The starting design was a nanobody directed at Mediator of RNA polymerase II transcription subunit 11.

Target sequence: MANERLRVLEDVEKEIASVLQCAGNIVLELSKDKTNASFLDRQLIQFQTSVNRVESELTSQIRYLTQVKRTTVVLVCERQQFQQQSCSA

Starting nanobody: QVQLVESGGGLVQAGGSLRLSCAASGRLSSTAEIGWFRQAPGKEREFVAVVLWGAGYTDYAHSVKGRFTISRDNAKNTVYLQMNSLKPEDTAVYYCAVSQFGNFYGGDAYWGQGTQVTVSS

Predicted complex (target, then binder):
């Protein structure tokens, strides 16, 4: 449903913000005279996990939109073939 | 805002086991870290174990490795600390804490009320 898709996209937006926050935390920690290795390791794991989730979810959403778009083009092309189509898909 | 409720503390003989629970209210983000800390009388609060809510990665203080296991149940919004082979030096108030990005001492962490664990010899 449309509301569920919007919620999924909002969650992806929040995950993107998390990627940026993790990157910032890593840069700040690396700028310190003494760094906390355990904290850096956990931030790197969080960063990678968030990037992978964003990539996976965006790929899924793009694939869905591509399928909807392709179906629409096919229906338009079928309707217009009768009249010398300029349709290209 | 997250609220934390610890349970499972008590009195146990050395060599025994206890399982602590930390139930979180509200939704935890994928980057949240939930940790267990403990404080013995007259000592500073010390790190015990941490789990990354989304990734599931765990880490432990050296003093508890091999004896304690942290785990999470995402469906119940709960984190557990299984404490085995308990020693008298494990006696402390155990606190659950959550931090969105693992900085537990920067003021961004939420802390539970604590649960007393007493290990008798």
């Amino acid at each position: 449903m449309a509301n569920e898709r919007l919620r999924v996209l909002e969650d992806v937006e929040k995950e993107i913000a998390s990627v940026l926050q993790c990157a910032g935390n890593i840069v700040l920690e690396l700028s310190k005279d003494k760094t906390n290795a355990s904290f850096l390791d956990r931030q790197l794991i969080q960063f990678q996990t968030s990037v992978n989730r964003v990539e996976s979810e965006l790929t899924s959403q793009i694939r869905y939109l591509t399928q909807v778009k392709r179906t629409t083009v096919v229906l338009v092309c079928e309707r217009q073939q009768f009249q010398q189509q300029s349709c290209s898909a | 805002q997250v609220q934390l409720v610890e349970s499972g503390g008590g009195l146990v003989q050395a060599g025994g086991s206890l399982r602590l629970s930390c139930a979180a209210s509200g939704r935890l983000s994928s980057t949240a870290e939930i940790g267990w800390f403990r404080q013995a009388p007259g000592k500073e609060r010390e790190f015990v174990a941490v789990v990354l809510w989304g990734a599931g990665y765990t880490d432990y203080a050296h003093s508890v490795k091999g004896r304690f296991t942290i785990s999470r149940d995402n469906a119940k919004n709960t984190v557990y600390l299984q404490m085995n082979s308990l020693k008298p030096e494990d006696t402390a108030v155990y606190y659950c804490a959550v931090s969105q990005f693992g900085n537990f001492y920067g003021g961004d962490a939420y802390w539970g009320q604590g649960t007393q664990v007493t290990v008798s010899s």

Every structure and binding outcome described here was predicted by computation, and none was measured. Residues are numbered sequentially along each chain, without an antibody numbering scheme.

The nanobody sat against a helical surface of the target. In CDR1, R27 formed a salt bridge with target D11 while lying near target R7, S30 hydrogen-bonded to target E15, T31 met target Q46, and E33 paired with target R42. In CDR2, L52, A55 and Y57 together covered target R42, I45, Q46 and T49, and D59 hydrogen-bonded to target S38. In CDR3, F101 rested on target S18, Q21 and C22, and G102 made a backbone hydrogen bond to target R42. This design was the first baseline, the running best against which variants were compared.

## Variant 1: T31→F and L52→R

Binder T31 had rested on target Q46 and made a backbone hydrogen bond to it, while L52 had lain against target R42, I45 and Q46. The variant was a far poorer predicted binder, with no reliable placement on the target. An arginine beside target R42 may have been repelled, although the bulk of phenylalanine could also have contributed.

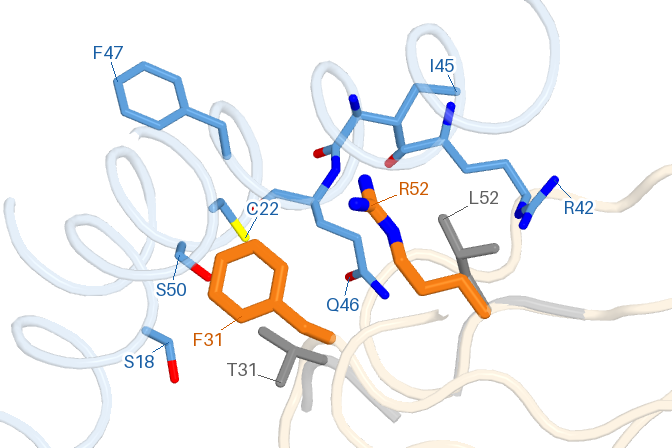
T31→F and L52→R are overlaid on the baseline pose near target R42, I45 and Q46, with old side chains gray, new ones orange and target residues blue. The close-ups each come from a single predicted structure, whose polar contacts are dashed; the description keeps to bonds found in a majority of the models.

## Variant 2: E33→T and V50→W

Both binder residues had faced target R42, E33 forming a salt bridge and V50 just grazing it. Predicted affinity was much lower, and no dependable complex emerged. The pair probably cost the arginine its charge partner while crowding it with a large ring.

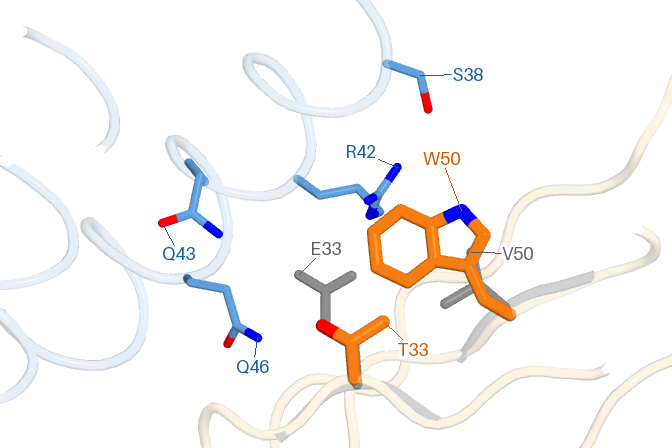
E33→T and V50→W are overlaid on the baseline pose beside target S38, R42, Q43 and Q46.

## Variant 3: A55→P and G102→S

Binder A55 had touched target T49, and G102 had made its backbone hydrogen bond to target R42. Together the replacements were predicted to be severely damaging, leaving the binding mode uncertain. Both introducing proline and removing glycine restrict a backbone, so either loop may have lost a shape it needed.

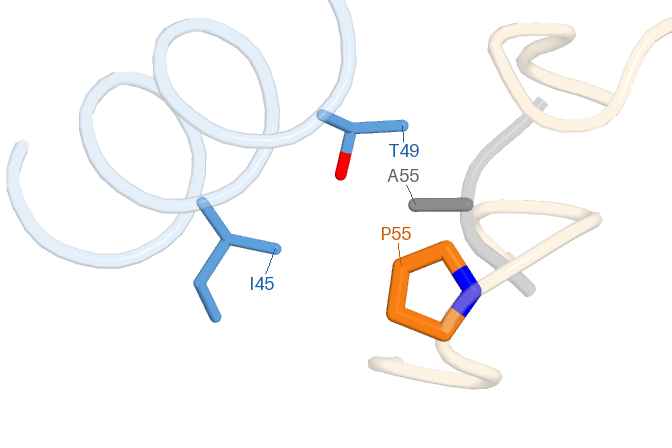
A55→P is shown with target I45 and T49.

## Variant 4: D59→Q and N103→Y

Binder D59 had hydrogen-bonded to target S38, and N103 had only brushed target F39. This variant was a better predicted binder and became the baseline.

Q59 lay against target S38 and R42, hydrogen-bonding to the S38 backbone and to R42. Y103 covered target N25 and F39 and hydrogen-bonded to N25. Both longer side chains seemed to fill out the interface while still offering a polar group, though their contributions could not be separated.

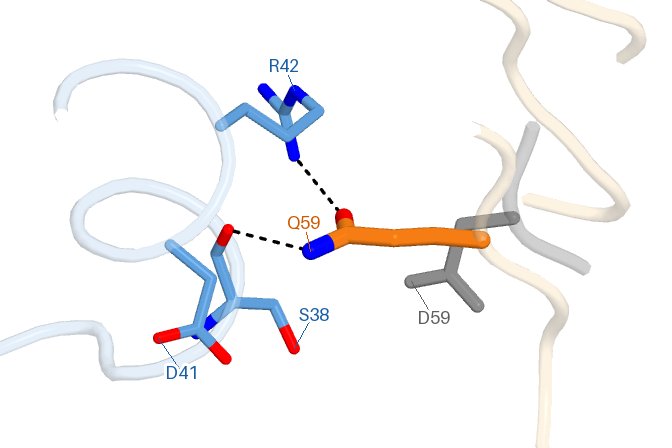
D59→Q is shown with target S38, D41 and R42.

## Variant 5: V50→L and Y103→W

Binder V50 had been at the edge of contact with target R42, and Y103 had engaged target N25 and F39. The variant was expected to be a much weaker binder and could not be placed with confidence. Tryptophan lacks tyrosine's hydroxyl and may have fitted poorly, or leucine may have crowded target R42.

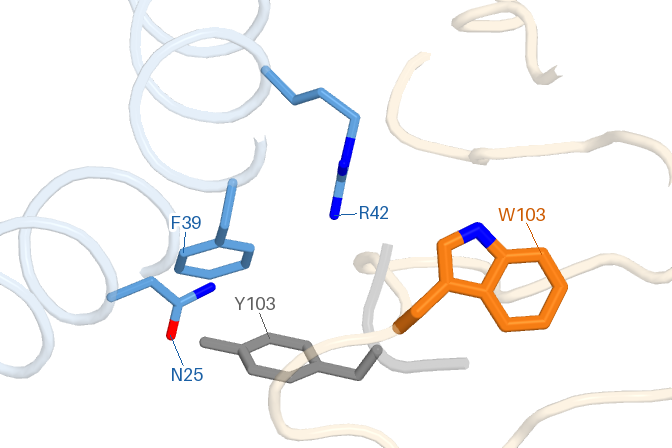
Y103→W is shown with target N25, F39 and R42.

## Variant 6: F101→W and G102→I

Binder F101 had sat on target S18, Q21 and C22, with a backbone hydrogen bond to Q43. In this baseline, G102 had only skimmed target F39 and R42. Predicted affinity fell far below the baseline's, and no trustworthy pose was found. Enlarging adjacent residues plausibly made CDR3 too bulky to settle against the helices.

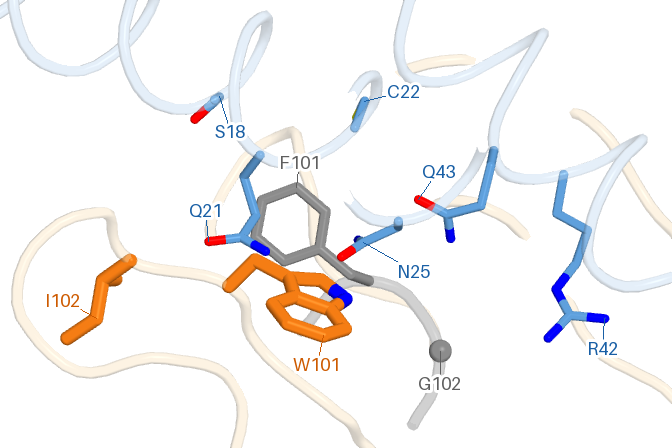
F101→W and G102→I are overlaid on the baseline pose near target S18, Q21, C22 and R42.

## Variant 7: T31→Q and Y57→S

Binder T31 had made a backbone hydrogen bond to target Q46, and Y57 had leaned on target R42 and I45. The result was a far poorer predicted binder with an unresolved interface. Serine cannot cover the surface that an aromatic ring does, which offered a likely explanation, but the longer side chain at 31 may also have mattered.

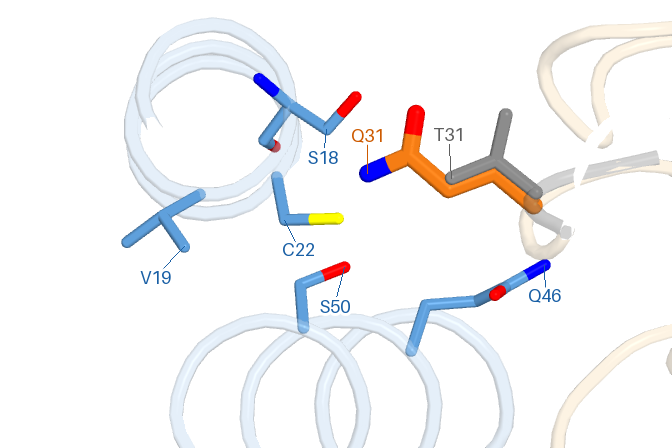
T31→Q is overlaid on the baseline pose near target S18, C22 and Q46.

## Variant 8: Q59→D and Y103→F

Binder Q59 had hydrogen-bonded to target S38 and R42, and Y103 to target N25. Restoring aspartate while removing the tyrosine hydroxyl was predicted to be highly damaging. No convincing pose remained. Lost hydrogen bonds were a plausible cause, and keeping a ring at 103 was not enough in this pairing.

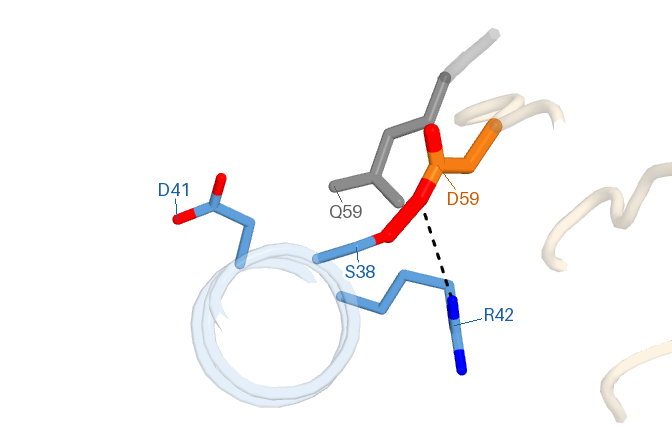
Q59→D is shown with target S38, D41 and R42.

## Variant 9: L52→R and Y103→S

Binder L52 had nestled among target R42, I45 and Q46, while Y103 had covered target N25 and F39. A much weaker binder was expected, and its position on the target was uncertain. As in variant 1, arginine may have brought unwelcome charge near target R42, and serine probably gave up the ring's packing as well.

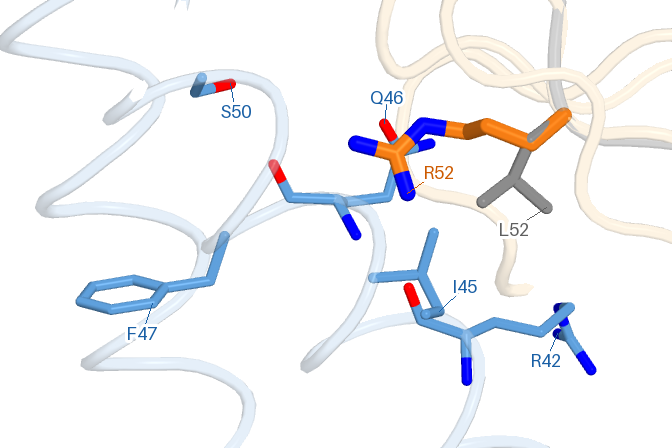
L52→R is overlaid on the baseline pose near target R42, I45 and Q46.

## Variant 10: A32→D and G54→A

Binder A32 had made only glancing contact with target Q46, and G54 had no consistent partner. Predicted affinity was higher, and both replacements entered the baseline.

D32 made no lasting contact, and A54 just reached target T49 and R53. Elsewhere, binder S30 gained a backbone hydrogen bond to target Q46, and binder F101 came to rest on that same residue. The replaced residues' own contacts did not explain the gain, which may have come from a change in how the loops sat.

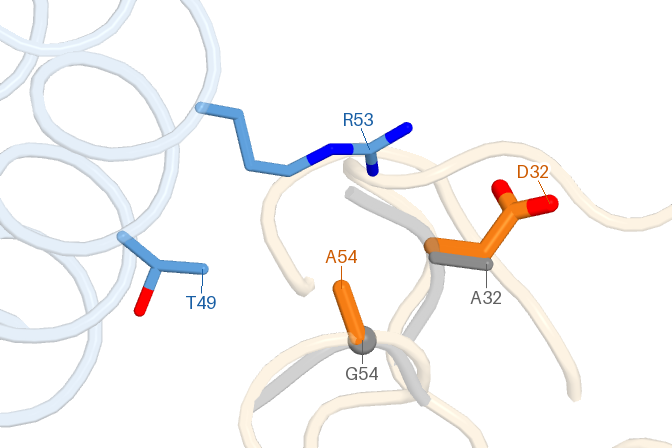
G54→A and A32→D are shown with target T49 and R53.

## Variant 11: A55→P and Y57→G

Binder A55 had met target T49, and Y57 had covered target R42 and I45. This was a far poorer predicted binder, without a credible pose. Glycine removed the aromatic surface and proline may have distorted CDR2, so either could have loosened the loop's hold on the helix.

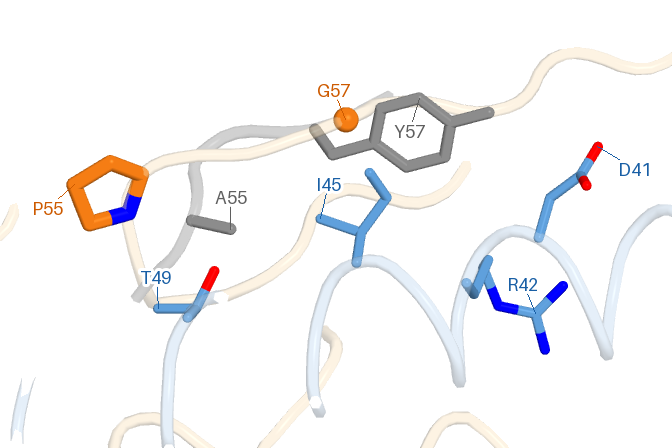
Y57→G and A55→P are overlaid on the baseline pose near target D41, R42, I45 and T49.

## Variant 12: T31→F and Q59→D

Binder T31 had rested on target Q46, and Q59 had spanned target S38 and R42. The combination was predicted to be very damaging.

F31 found no steady partner, and D59 offered only a hydrogen bond to target S38. Binder D32 gained packing and a hydrogen bond with target Q46, but binder S30 lost its bonds to target E15 and Q46, and binder L52 lost its packing on Q46. The ring may have displaced CDR1, while aspartate seemed too short to engage target R42 despite its opposite charge.

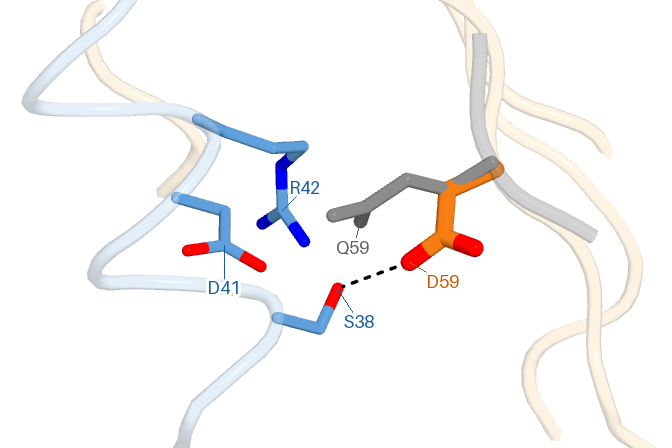
Q59→D is shown beside target S38, D41 and R42.

## Variant 13: S30→R and T31→S

Binder S30 had hydrogen-bonded to target E15 and made a backbone hydrogen bond to target Q46, on which T31 had also rested. The variant was expected to be a stronger binder and was carried forward as the baseline.

R30 kept the backbone bond, formed a salt bridge with target E15 and lay along target E15 and R53. S31 only lightly touched target S18 and Q46. The new charge pair and packing probably outweighed repulsion from target R53, although the smaller residue at 31 may have helped too.

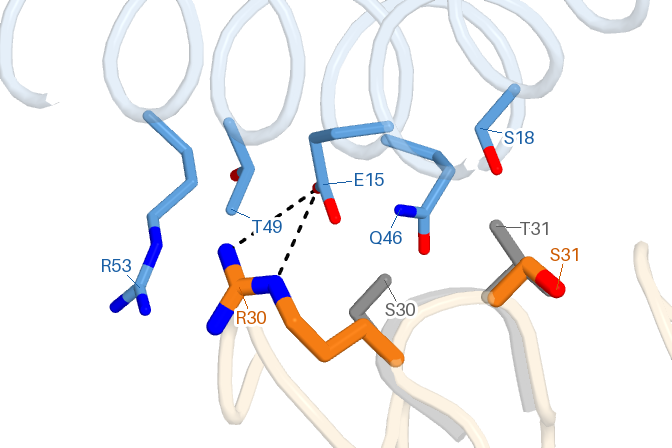
S30→R and T31→S are shown with target E15, S18, Q46 and R53.

## Variant 14: R30→Y and L52→T

Binder R30 had paired with target E15, and L52 had contacted target R42, I45 and Q46. Predicted affinity was far lower, with no well-defined complex. The loss of charge at 30 and of hydrophobic surface at 52 could each have contributed.

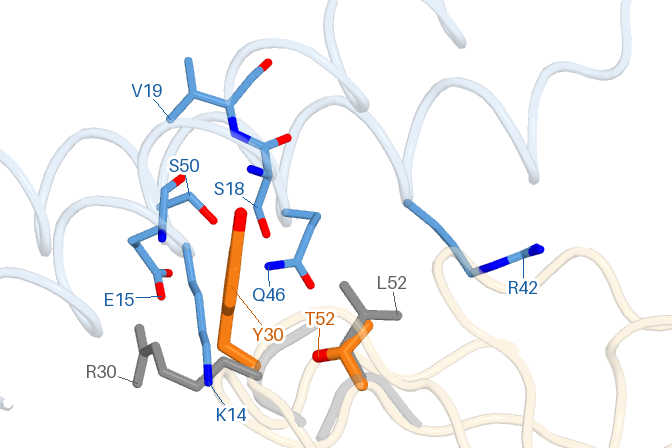
R30→Y and L52→T are overlaid on the baseline pose near target E15, S18, R42 and Q46.

## Variant 15: R30→Y and Y103→K

Binder R30 had supplied the salt bridge to target E15, and Y103 had lain on target N25 and F39. The variant was a poorer predicted binder.

Y30 preserved the packing on target E15 and R53 and the backbone bond to Q46, but lost the salt bridge. K103 still hydrogen-bonded to target N25 but lost the ring's packing. Each replacement did only part of its predecessor's job, which likely accounted for the decline.

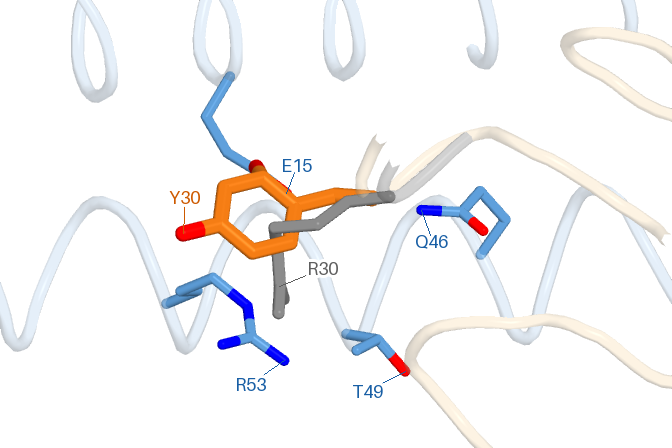
R30→Y is shown with target E15, Q46, T49 and R53.

## Variant 16: A55→Y and Q59→Y

Binder A55 had sat against target T49, and Q59 had bonded to target S38 and R42. With both tyrosines, the nanobody was expected to be a much weaker binder.

Y55 stayed on target T49 and hydrogen-bonded to target E15 and S50. Y59 contacted target D41 and R42 and hydrogen-bonded to D41. However, the glutamine's hydrogen bonds were gone, binder R30 lost its backbone bond to target Q46, and binder Y57 no longer packed against target R42. The large rings apparently made new contacts at the expense of more useful ones.

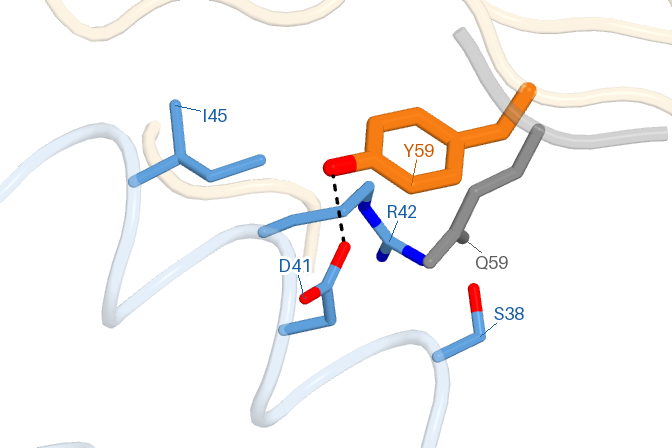
Q59→Y is shown with target S38, D41, R42 and I45.

## Variant 17: R30→E and S31→P

Binder R30 had engaged target E15, Q46 and R53, whereas S31 had scarcely reached target S18 and Q46. These replacements were predicted to be severely damaging, and no reliable pose resulted. Glutamate was probably repelled by target E15, and proline may have disturbed the neighbouring backbone bond to target Q46.

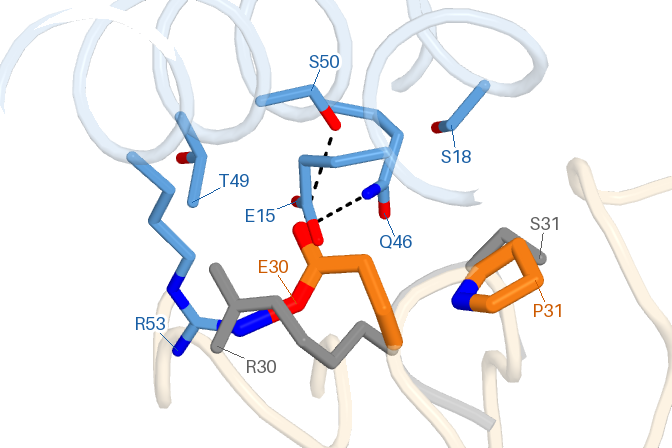
R30→E and S31→P are shown with target E15, S18, Q46 and R53.

## Variant 18: A55→T and Q59→W

Binder A55 had touched target T49, and Q59 had held target S38 and R42. Predicted affinity was much lower than the baseline's.

T55 still met target T49, while W59 spread over target D41, R42 and I45 without hydrogen bonds. Binder L52 lost its packing on target Q46, as did binder Y57 on target R42. The resemblance to variant 16 suggested that a ring at 59 displaced Y57, though position 55 changed in both.

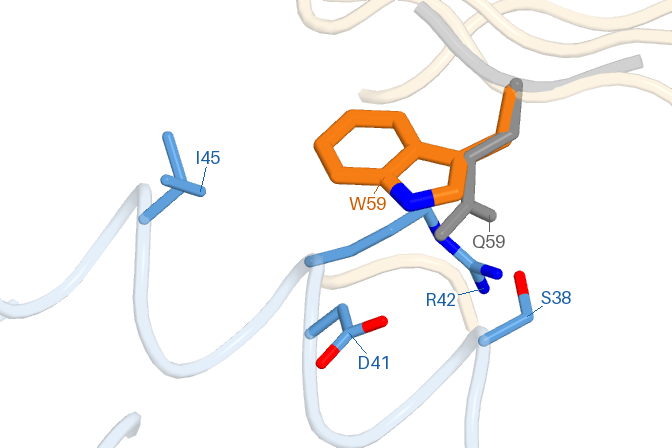
Q59→W is shown with target S38, D41, R42 and I45.

## The final design

The best design was variant 13, a far better predicted binder than the starting nanobody, with a confidently modelled interface. It carried S30→R, T31→S, A32→D, G54→A, D59→Q and N103→Y.

Final sequence: QVQLVESGGGLVQAGGSLRLSCAASGRLSRSDEIGWFRQAPGKEREFVAVVLWAAGYTQYAHSVKGRFTISRDNAKNTVYLQMNSLKPEDTAVYYCAVSQFGYFYGGDAYWGQGTQVTVSS

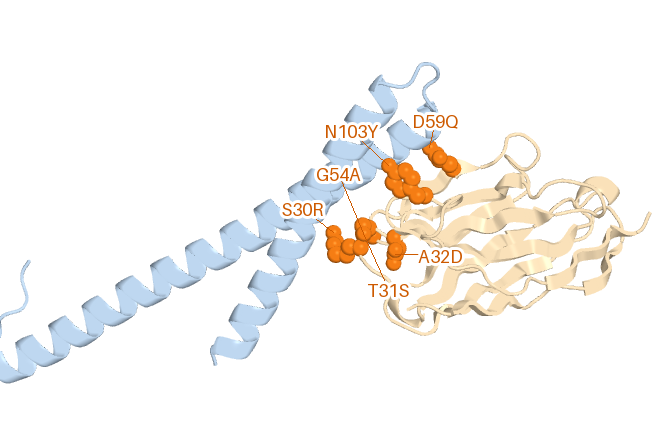
The whole final complex is shown with the target pale blue, the binder pale orange and side chains that differ from the start as orange spheres.

Because replacements came in pairs, preferences at single positions remained inferences. The predictions favored a binder that surrounded target R42 and its helix with an acid at 33, compact hydrophobic residues at 50 and 52, an aromatic ring at 57 and a hydrogen-bonding glutamine at 59. Toward the target's other helix, they favored arginine at 30 for target E15, phenylalanine at 101 for target S18, Q21 and C22, and tyrosine at 103 for both packing and a hydrogen bond at target N25. Small residues were favored at binder positions 31, 55 and 102, as was the pairing of D32 with A54.

The predictions argued against positive charge at binder position 52, loss of the charges at 30 and 33, large rings at 31 or 59, removal of the rings at 57 and 103, and proline at 31 or 55.